User: How does a small helical protein grip a surface that mixes greasy side chains, charged groups and exposed loop backbone? My target is a HAD family hydrolase from Holdemanella, and I have a 94-residue minibinder.

Target: MNKPEGIIFDCDGCLLDSEVVFLKTVVKYLKKYEIDTSLEELIFVIGKPMTVIAQEIIEKFSLNISIDQLIKEERELFSAQMNSSQLKPMPGLIDFLDRCKKEKIQLAIASSSLYEYVDNIVTQFGIKEYFQYIISGEQVLKGKPNPDIYYLAQSKLGIPKERLVVIEDSYNGIQAGKSAGIYTIAYKGSMIEQDTSNADCAVYSYEQIEW

Starting binder: RLEEIIKELEELLELVKEKADDDSDDDEIILESLRELLKILRNHDEDEPFSPSIRAKIFFLFMKIAMSLKDPKYYLALMRIWQKLKQYWNEQDQ

The predicted pose of the binder on its target:
Amino acid sequence: MNKPEGIIFDCDGCLLDSEVVFLKTVVKYLKKYEIDTSLEELIFVIGKPMTVIAQEIIEKFSLNISIDQLIKEERELFSAQMNSSQLKPMPGLIDFLDRCKKEKIQLAIASSSLYEYVDNIVTQFGIKEYFQYIISGEQVLKGKPNPDIYYLAQSKLGIPKERLVVIEDSYNGIQAGKSAGIYTIAYKGSMIEQDTSNADCAVYSYEQIEW
Amino acid sequence: RLEEIIKELEELLELVKEKADDDSDDDEIILESLRELLKILRNHDEDEPFSPSIRAKIFFLFMKIAMSLKDPKYYLALMRIWQKLKQYWNEQDQ
Repeated sequence: MNKPEGIIFDCDGCLLDSEVVFLKTVVKYLKKYEIDTSLEELIFVIGKPMTVIAQEIIEKFSLNISIDQLIKEERELFSAQMNSSQLKPMPGLIDFLDRCKKEKIQLAIASSSLYEYVDNIVTQFGIKEYFQYIISGEQVLKGKPNPDIYYLAQSKLGIPKERLVVIEDSYNGIQAGKSAGIYTIAYKGSMIEQDTSNADCAVYSYEQIEW
Repeated sequence: RLEEIIKELEELLELVKEKADDDSDDDEIILESLRELLKILRNHDEDEPFSPSIRAKIFFLFMKIAMSLKDPKYYLALMRIWQKLKQYWNEQDQ
């Protein structure tokens, strides 16, 4: 691919492997209901929206709570787990960000998560100063797979879509980038396997991203 | 190559064994999972693609280790090994 003028990163699955923390949180959450689980019993939660996951957990384990209550309680526990964990950025990420900076490539984050969540991560990693903009899910009406978040990121950067690149790990995120008309790289370096077939190309490490 | 992946897993296994607490359930899960991974990879015919069922088993073992590892250095090593293995079997699918 040609050298981009800007790169827009997803956060979860691209900057860090947060899905492992999410699975740990679900295990810990179910223990509050005296339910011991295994990874095999929780395979069904991988790659699904949180509302679907909540409904399936309530049904599978016969919980006497609402979907909204489960989502709220799980979210609070997930935030605590993220704050107490010694998280590391994806291997090679910081070197890649340094390369982008040296080559004067503009950087932004476009994440379905809350701004505070993304801000805490990039602050903890010492990488906040690399990014011109952090675009969060609360800033758009329609979330991924709709392109809205990538349209907003493009608007903030002021760079034509033909000179932008999106780095995404998920089916919905890749759809969002492609629907925005932006060249979309699938990052497959996280622990979770996802359907990345709609991406323009795929990489397993940041060192493999070349122009 | 698969041989490089096996070597890296062997190195990770030895590092975990050196620090393992015999009374730690997490360390036992890590060691058992690493040994099972090595058994699968050492017995694999390099001329054959990994079957979908074996890929699922490998994924579950990596996830068990990832969920149990606390040392960030070993976690990053595990991520690198997983990245190489995913690339390896995608190249075989060609």

Reply: It has to cover the grease while giving buried polar groups new partners. Binder helix 3 lies across target Val20, Leu23, Leu39 and Ile43, while helix 4 runs past target Pro91, the loop around Met191, and Tyr204. All structures and binding outcomes here are predictions, with no measured affinities behind them.

User: Taking that binder as the current lead, what if I change its arginine 80 to asparagine, lysine 86 to glutamine and asparagine 90 to tyrosine?

Reply: Predicted affinity falls sharply, and the mutant has no reliable placement. In the lead, Arg80 and Lys86 pair with target Glu207 and Glu193, and Asn90 hydrogen-bonds to target Tyr204. Removing both positive charges may be costly.

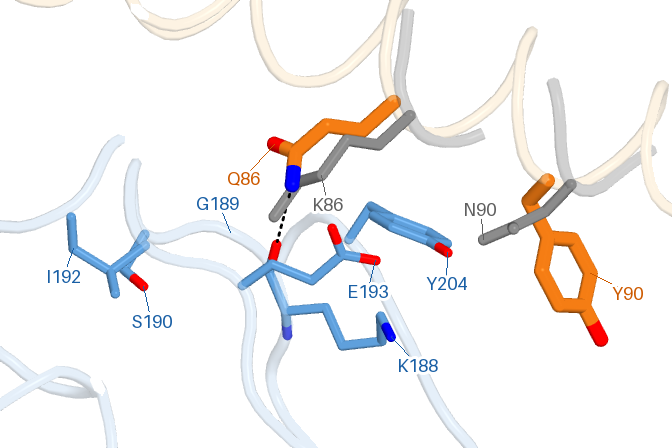
Lysine 86 to glutamine and asparagine 90 to tyrosine near target Glu193 and Tyr204, with old side chains gray, new ones orange and target residues blue. Only one of the repeated predictions is pictured each time, with dashes for its possible hydrogen bonds; the text counts only contacts that most of the models share.

User: How about phenylalanine 60 to alanine, alanine 66 to valine and lysine 86 to glutamate?

Reply: The calculation strongly disfavors it. Ala60 loses the ring's packing against target Leu39 and Ile43, and Val66 only grazes target Val20. Glu86 gives up lysine's backbone hydrogen bonds and probably repels target Glu193.

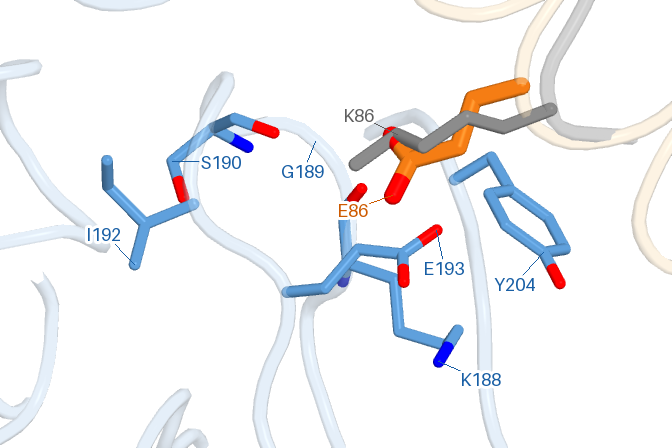
Lysine 86 to glutamate beside target Lys188, Ser190 and Glu193.

User: Lysine 64 to methionine with glutamine 83 to lysine?

Reply: This comes out far behind in the prediction, with no dependable pose. Lys64 hardly meets the target, but Gln83 hydrogen-bonds to target Tyr187 and the backbone of Gly189 and Tyr204. An amide both donates and accepts hydrogen bonds, whereas lysine only donates, which may explain the loss.

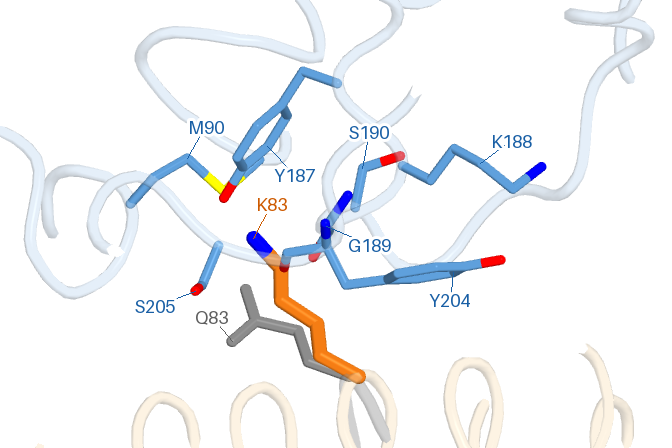
Glutamine 83 to lysine, overlaid on the lead's pose, near target Tyr187, Gly189 and Tyr204.

User: Methionine 79 to arginine, arginine 80 to tyrosine and asparagine 90 to phenylalanine?

Reply: Predicted binding is greatly reduced, and the pose is uncertain. Met79 rests on target Pro91 and Met191, a nonpolar spot that may suit a charge poorly, though any of the three could contribute.

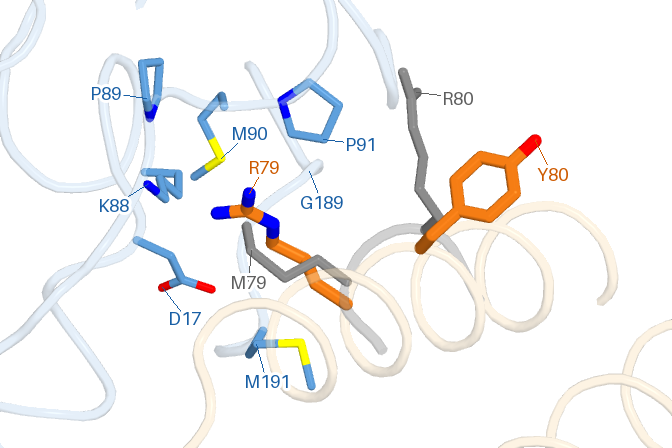
Methionine 79 to arginine and arginine 80 to tyrosine near target Pro91 and Met191.

User: Lysine 64 to tryptophan and glutamine 87 to leucine?

Reply: Predicted binding is essentially unchanged, so the lead stays. Trp64 gains packing on target Leu39, while Leu87 still covers target Tyr204 but cannot hydrogen-bond to Gln208. Gains and losses may cancel.

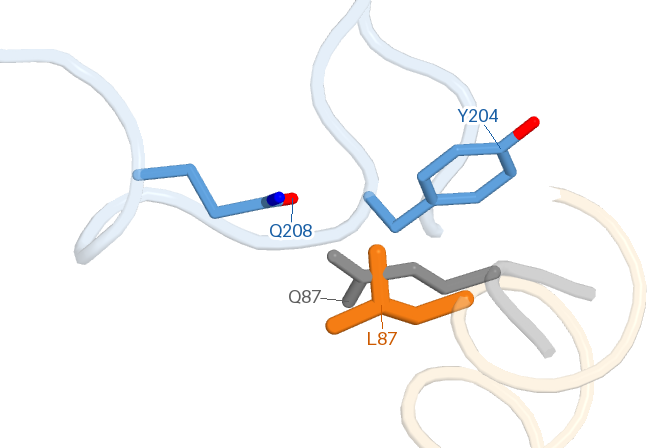
Glutamine 87 to leucine beside target Tyr204 and Gln208.

User: Phenylalanine 62 to leucine, methionine 79 to phenylalanine and arginine 80 to lysine?

Reply: Predicted affinity drops steeply, leaving no trustworthy pose to inspect. Position 80 stays positive and position 79 greasy, so shape may matter: a rigid ring might not fit where methionine bends between target Pro91 and Met191.

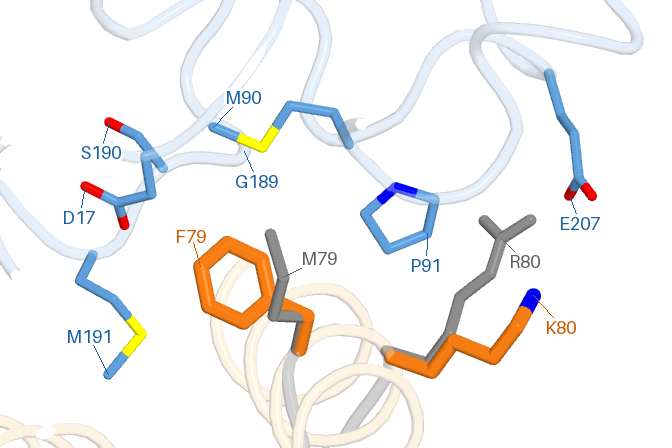
Methionine 79 to phenylalanine and arginine 80 to lysine near target Pro91, Met191 and Glu207.

User: Phenylalanine 60 to isoleucine, methionine 63 to arginine and lysine 86 to arginine?

Reply: The mutant is heavily disfavored by the calculation and finds no convincing pose. Met63 sits among target Val20, Leu23, Leu39 and Met191, where burying arginine would plausibly be expensive.

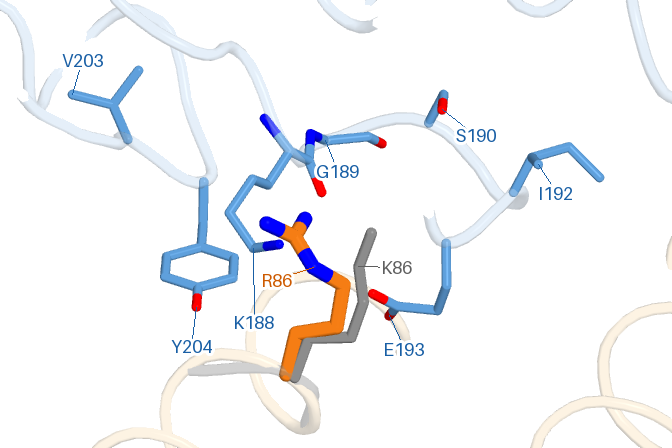
Lysine 86 to arginine, overlaid on the lead's pose, near target Lys188, Ser190 and Glu193.

User: Serine 68 to asparagine, leucine 76 to asparagine and arginine 80 to tyrosine?

Reply: It comes out ahead in the prediction and becomes the current lead, with all three substitutions kept. Tyr80 trades the salt bridge to target Glu207 for a hydrogen bond and packing, stays on Pro91 and also bonds to the Gly92 backbone. Asn76 still touches target Pro91, and Asn68 makes no lasting contact. Tyr80 looks the likeliest contributor, suggesting that its earlier showing owed more to its companions.

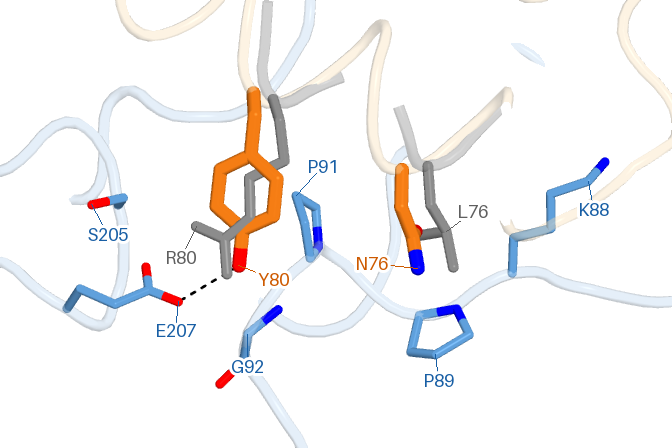
Arginine 80 to tyrosine and leucine 76 to asparagine near target Pro91, Gly92 and Glu207.

User: On that lead, phenylalanine 59 to tryptophan, lysine 64 to alanine and asparagine 90 to leucine?

Reply: Predicted binding is much reduced. Trp59 touches more of the target, but Ala64 loses the salt bridge this lead makes to target Glu40, and Leu90 cannot hydrogen-bond to target Tyr204. The polar losses may outweigh the extra packing.

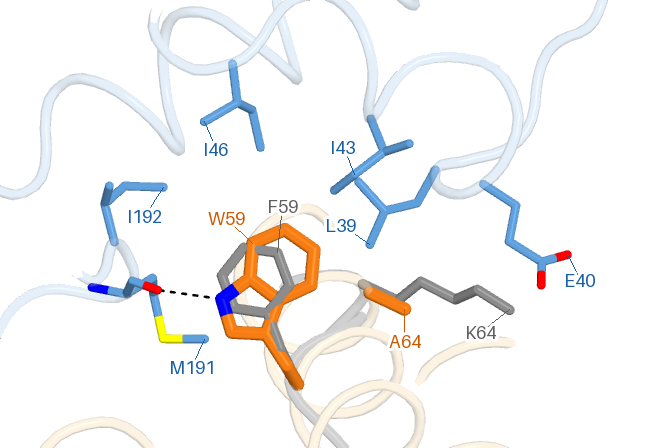
Phenylalanine 59 to tryptophan and lysine 64 to alanine near target Leu39, Glu40 and Met191.

User: Phenylalanine 62 to tyrosine, tryptophan 82 to leucine and asparagine 90 to phenylalanine?

Reply: The prediction puts this far behind. Tyr62 gains packing on target Met191, but Met79 slips off it, and hydrogen bonds to the target's Ser190 backbone and Tyr204 vanish at positions 82 and 90. Leucine may be too small to replace the ring.

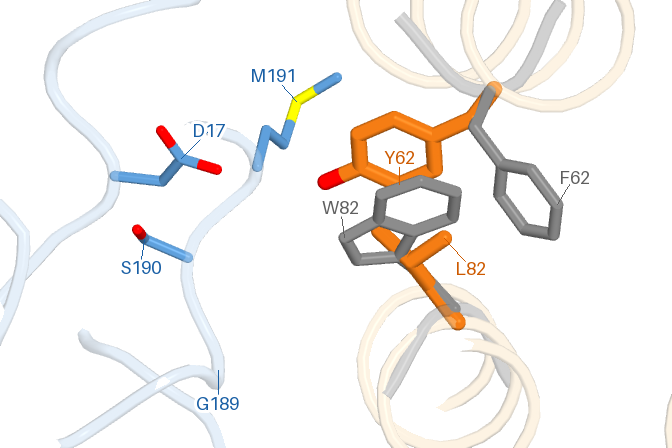
Tryptophan 82 to leucine and phenylalanine 62 to tyrosine near target Ser190 and Met191.

User: Phenylalanine 60 to alanine, lysine 64 to glutamine and asparagine 76 to serine?

Reply: Predicted affinity falls. All three side chains shrink and now only brush the target, probably costing both the packing on its Leu39, Ile43 and Pro91 and the salt bridge to Glu40.

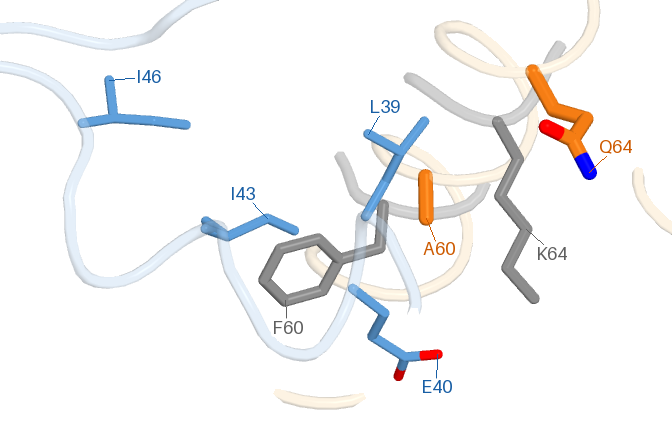
Phenylalanine 60 to alanine and lysine 64 to glutamine near target Leu39, Glu40 and Ile43.

User: Lysine 70 to aspartate and tryptophan 89 to phenylalanine?

Reply: The calculation favors this mutant, making it the current lead. Contacts explain little: position 89 stays off the target, and Asn90 even loses its hydrogen bond. Asp70 lies loosely near target Lys88, so relief of charge repulsion is one possibility.

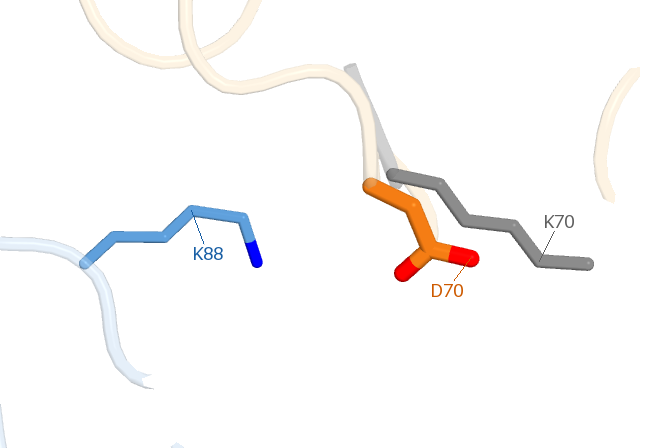
Lysine 70 to aspartate near target Lys88.

User: From there, phenylalanine 59 to arginine, tryptophan 82 to phenylalanine and lysine 86 to histidine?

Reply: Predicted affinity holds about level, and the lead is retained. Arg59 takes over the salt bridge to target Glu193 from position 86, perhaps compensating. His86 keeps a bond to the target's Lys188 backbone, and Phe82 packs on its Ser190 and Met191 without tryptophan's hydrogen bond.

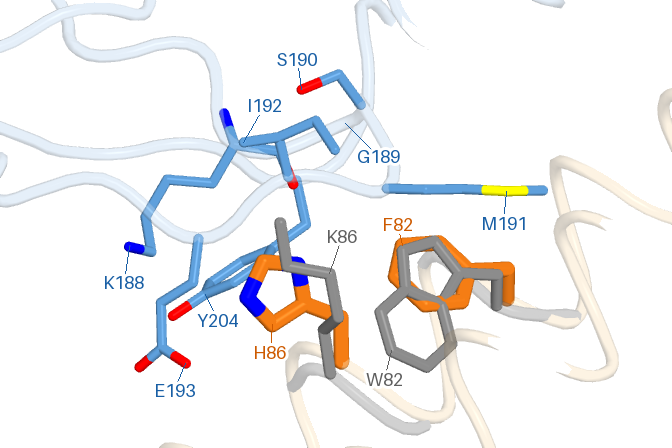
Lysine 86 to histidine and tryptophan 82 to phenylalanine near target Lys188, Ser190 and Met191.

User: Methionine 63 to threonine, asparagine 76 to serine and glutamine 83 to asparagine?

Reply: Predicted binding is severely reduced. Thr63 no longer reaches target Val20 or Leu23, and Asn83 loses the hydrogen bonds to target Tyr187 and Gly189, while Ser76 stays on Pro91. Reach seems important at 63 and 83.

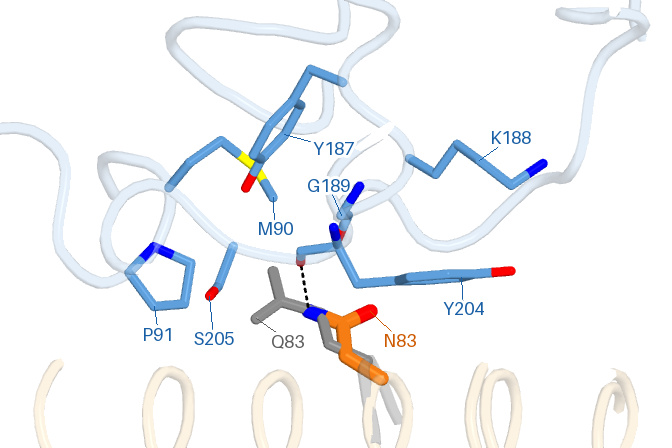
Glutamine 83 to asparagine near target Tyr187, Gly189 and Tyr204.

User: Alanine 66 to isoleucine and methionine 79 to lysine?

Reply: This lands far behind in the prediction. Ile66 adds packing on target Val20 and Met191. Lys79 leaves Met191 for a salt bridge to target Asp17 and a bond to the Gly189 backbone. These may not repay the cost of burying a charge, or isoleucine may crowd the interface.

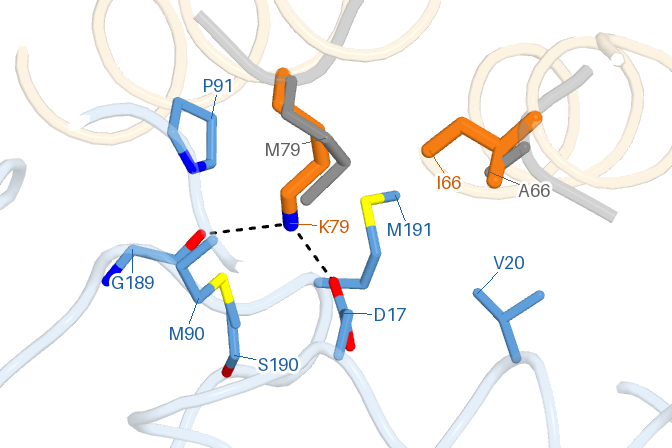
Methionine 79 to lysine and alanine 66 to isoleucine near target Asp17, Val20 and Met191.

User: Phenylalanine 59 to arginine, phenylalanine 60 to leucine and asparagine 90 to aspartate?

Reply: Predicted affinity rises, and all three substitutions enter the current lead. Where asparagine only skimmed target Tyr204, Asp90 hydrogen-bonds to it and pairs with target Lys188. Arg59 trades greasy packing for a bond to the target's Met191 backbone, and Leu60 still covers target Leu39. These gains apparently outweigh Lys86 losing its salt bridge, though none is isolated.

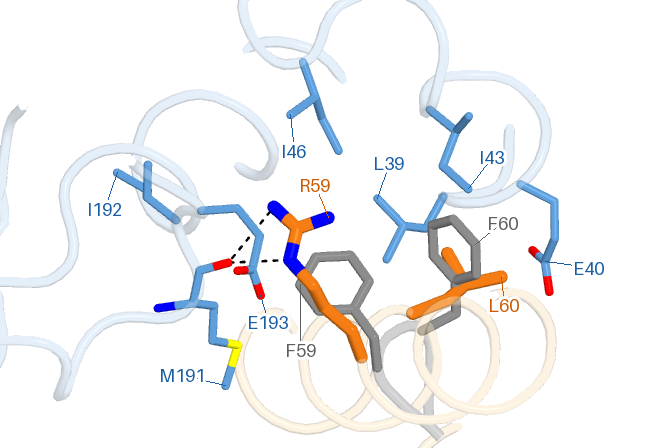
Phenylalanine 59 to arginine and phenylalanine 60 to leucine near target Leu39, Met191 and Glu193.

User: On that lead, phenylalanine 62 to isoleucine, asparagine 76 to methionine and tryptophan 82 to phenylalanine?

Reply: The calculation disfavors it. Met76 spreads onto target Lys88 and Pro89, and Ile62 stays on target Met191, but Phe82 cannot bond to the target's Ser190 backbone. Phe82 appeared earlier in a mutant that held level, so it may not be the whole cause.

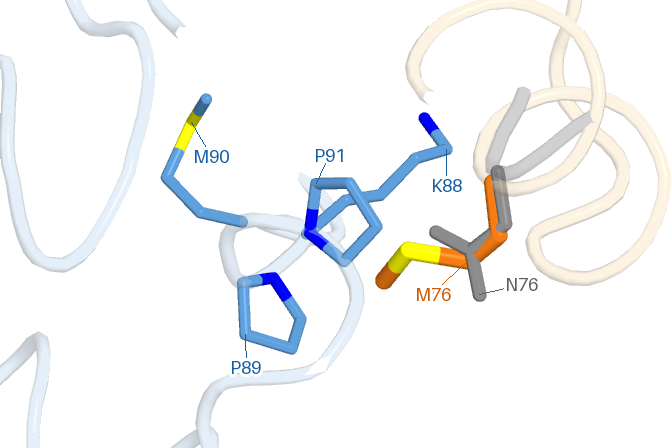
Asparagine 76 to methionine near target Lys88, Pro89 and Pro91.

User: Which design is best overall, and what does this target want?

Reply: The best is the lead that introduced Arg59, Leu60 and Asp90, also carrying Asn68, Asp70, Asn76, Tyr80 and Phe89. It comes out far ahead of the start in the prediction, with a confidently modelled interface.

Final binder: RLEEIIKELEELLELVKEKADDDSDDDEIILESLRELLKILRNHDEDEPFSPSIRAKIRLLFMKIAMNLDDPKYYNALMYIWQKLKQYFDEQDQ

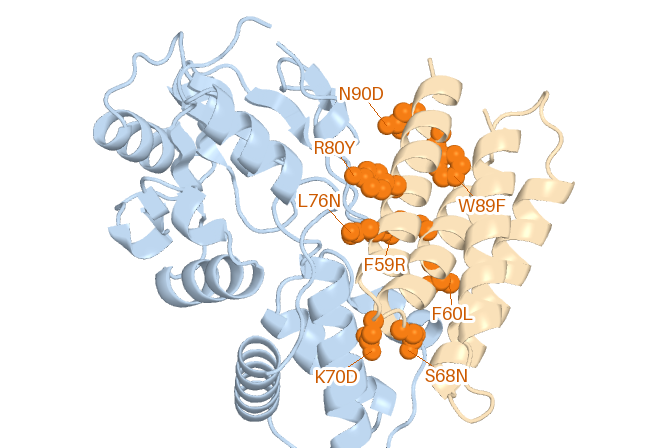
The final complex, target pale blue and binder pale orange, with side chains that differ from the start as orange spheres.

Since substitutions came in groups, individual preferences are inferences. The predictions favor flexible methionines at binder positions 63 and 79 against target Met191, and a sizeable nonpolar side chain at 60 over target Leu39. Around these, they favor polar groups with the right reach: Gln83 for target Tyr187 and nearby backbone, and Arg59, Trp82 and Lys86 for the backbone of the target's Met191 loop. Toward the edges, binder Lys64 suits target Glu40, Tyr80 suits Gly92 and Glu207, and Asp90 suits Lys188 and Tyr204.

They argue against charges at 63 or 79, alanine at 60, shortening or charging Gln83, an acid at 86, and large greasy residues at 90. Extra contact alone does not reliably raise predicted affinity.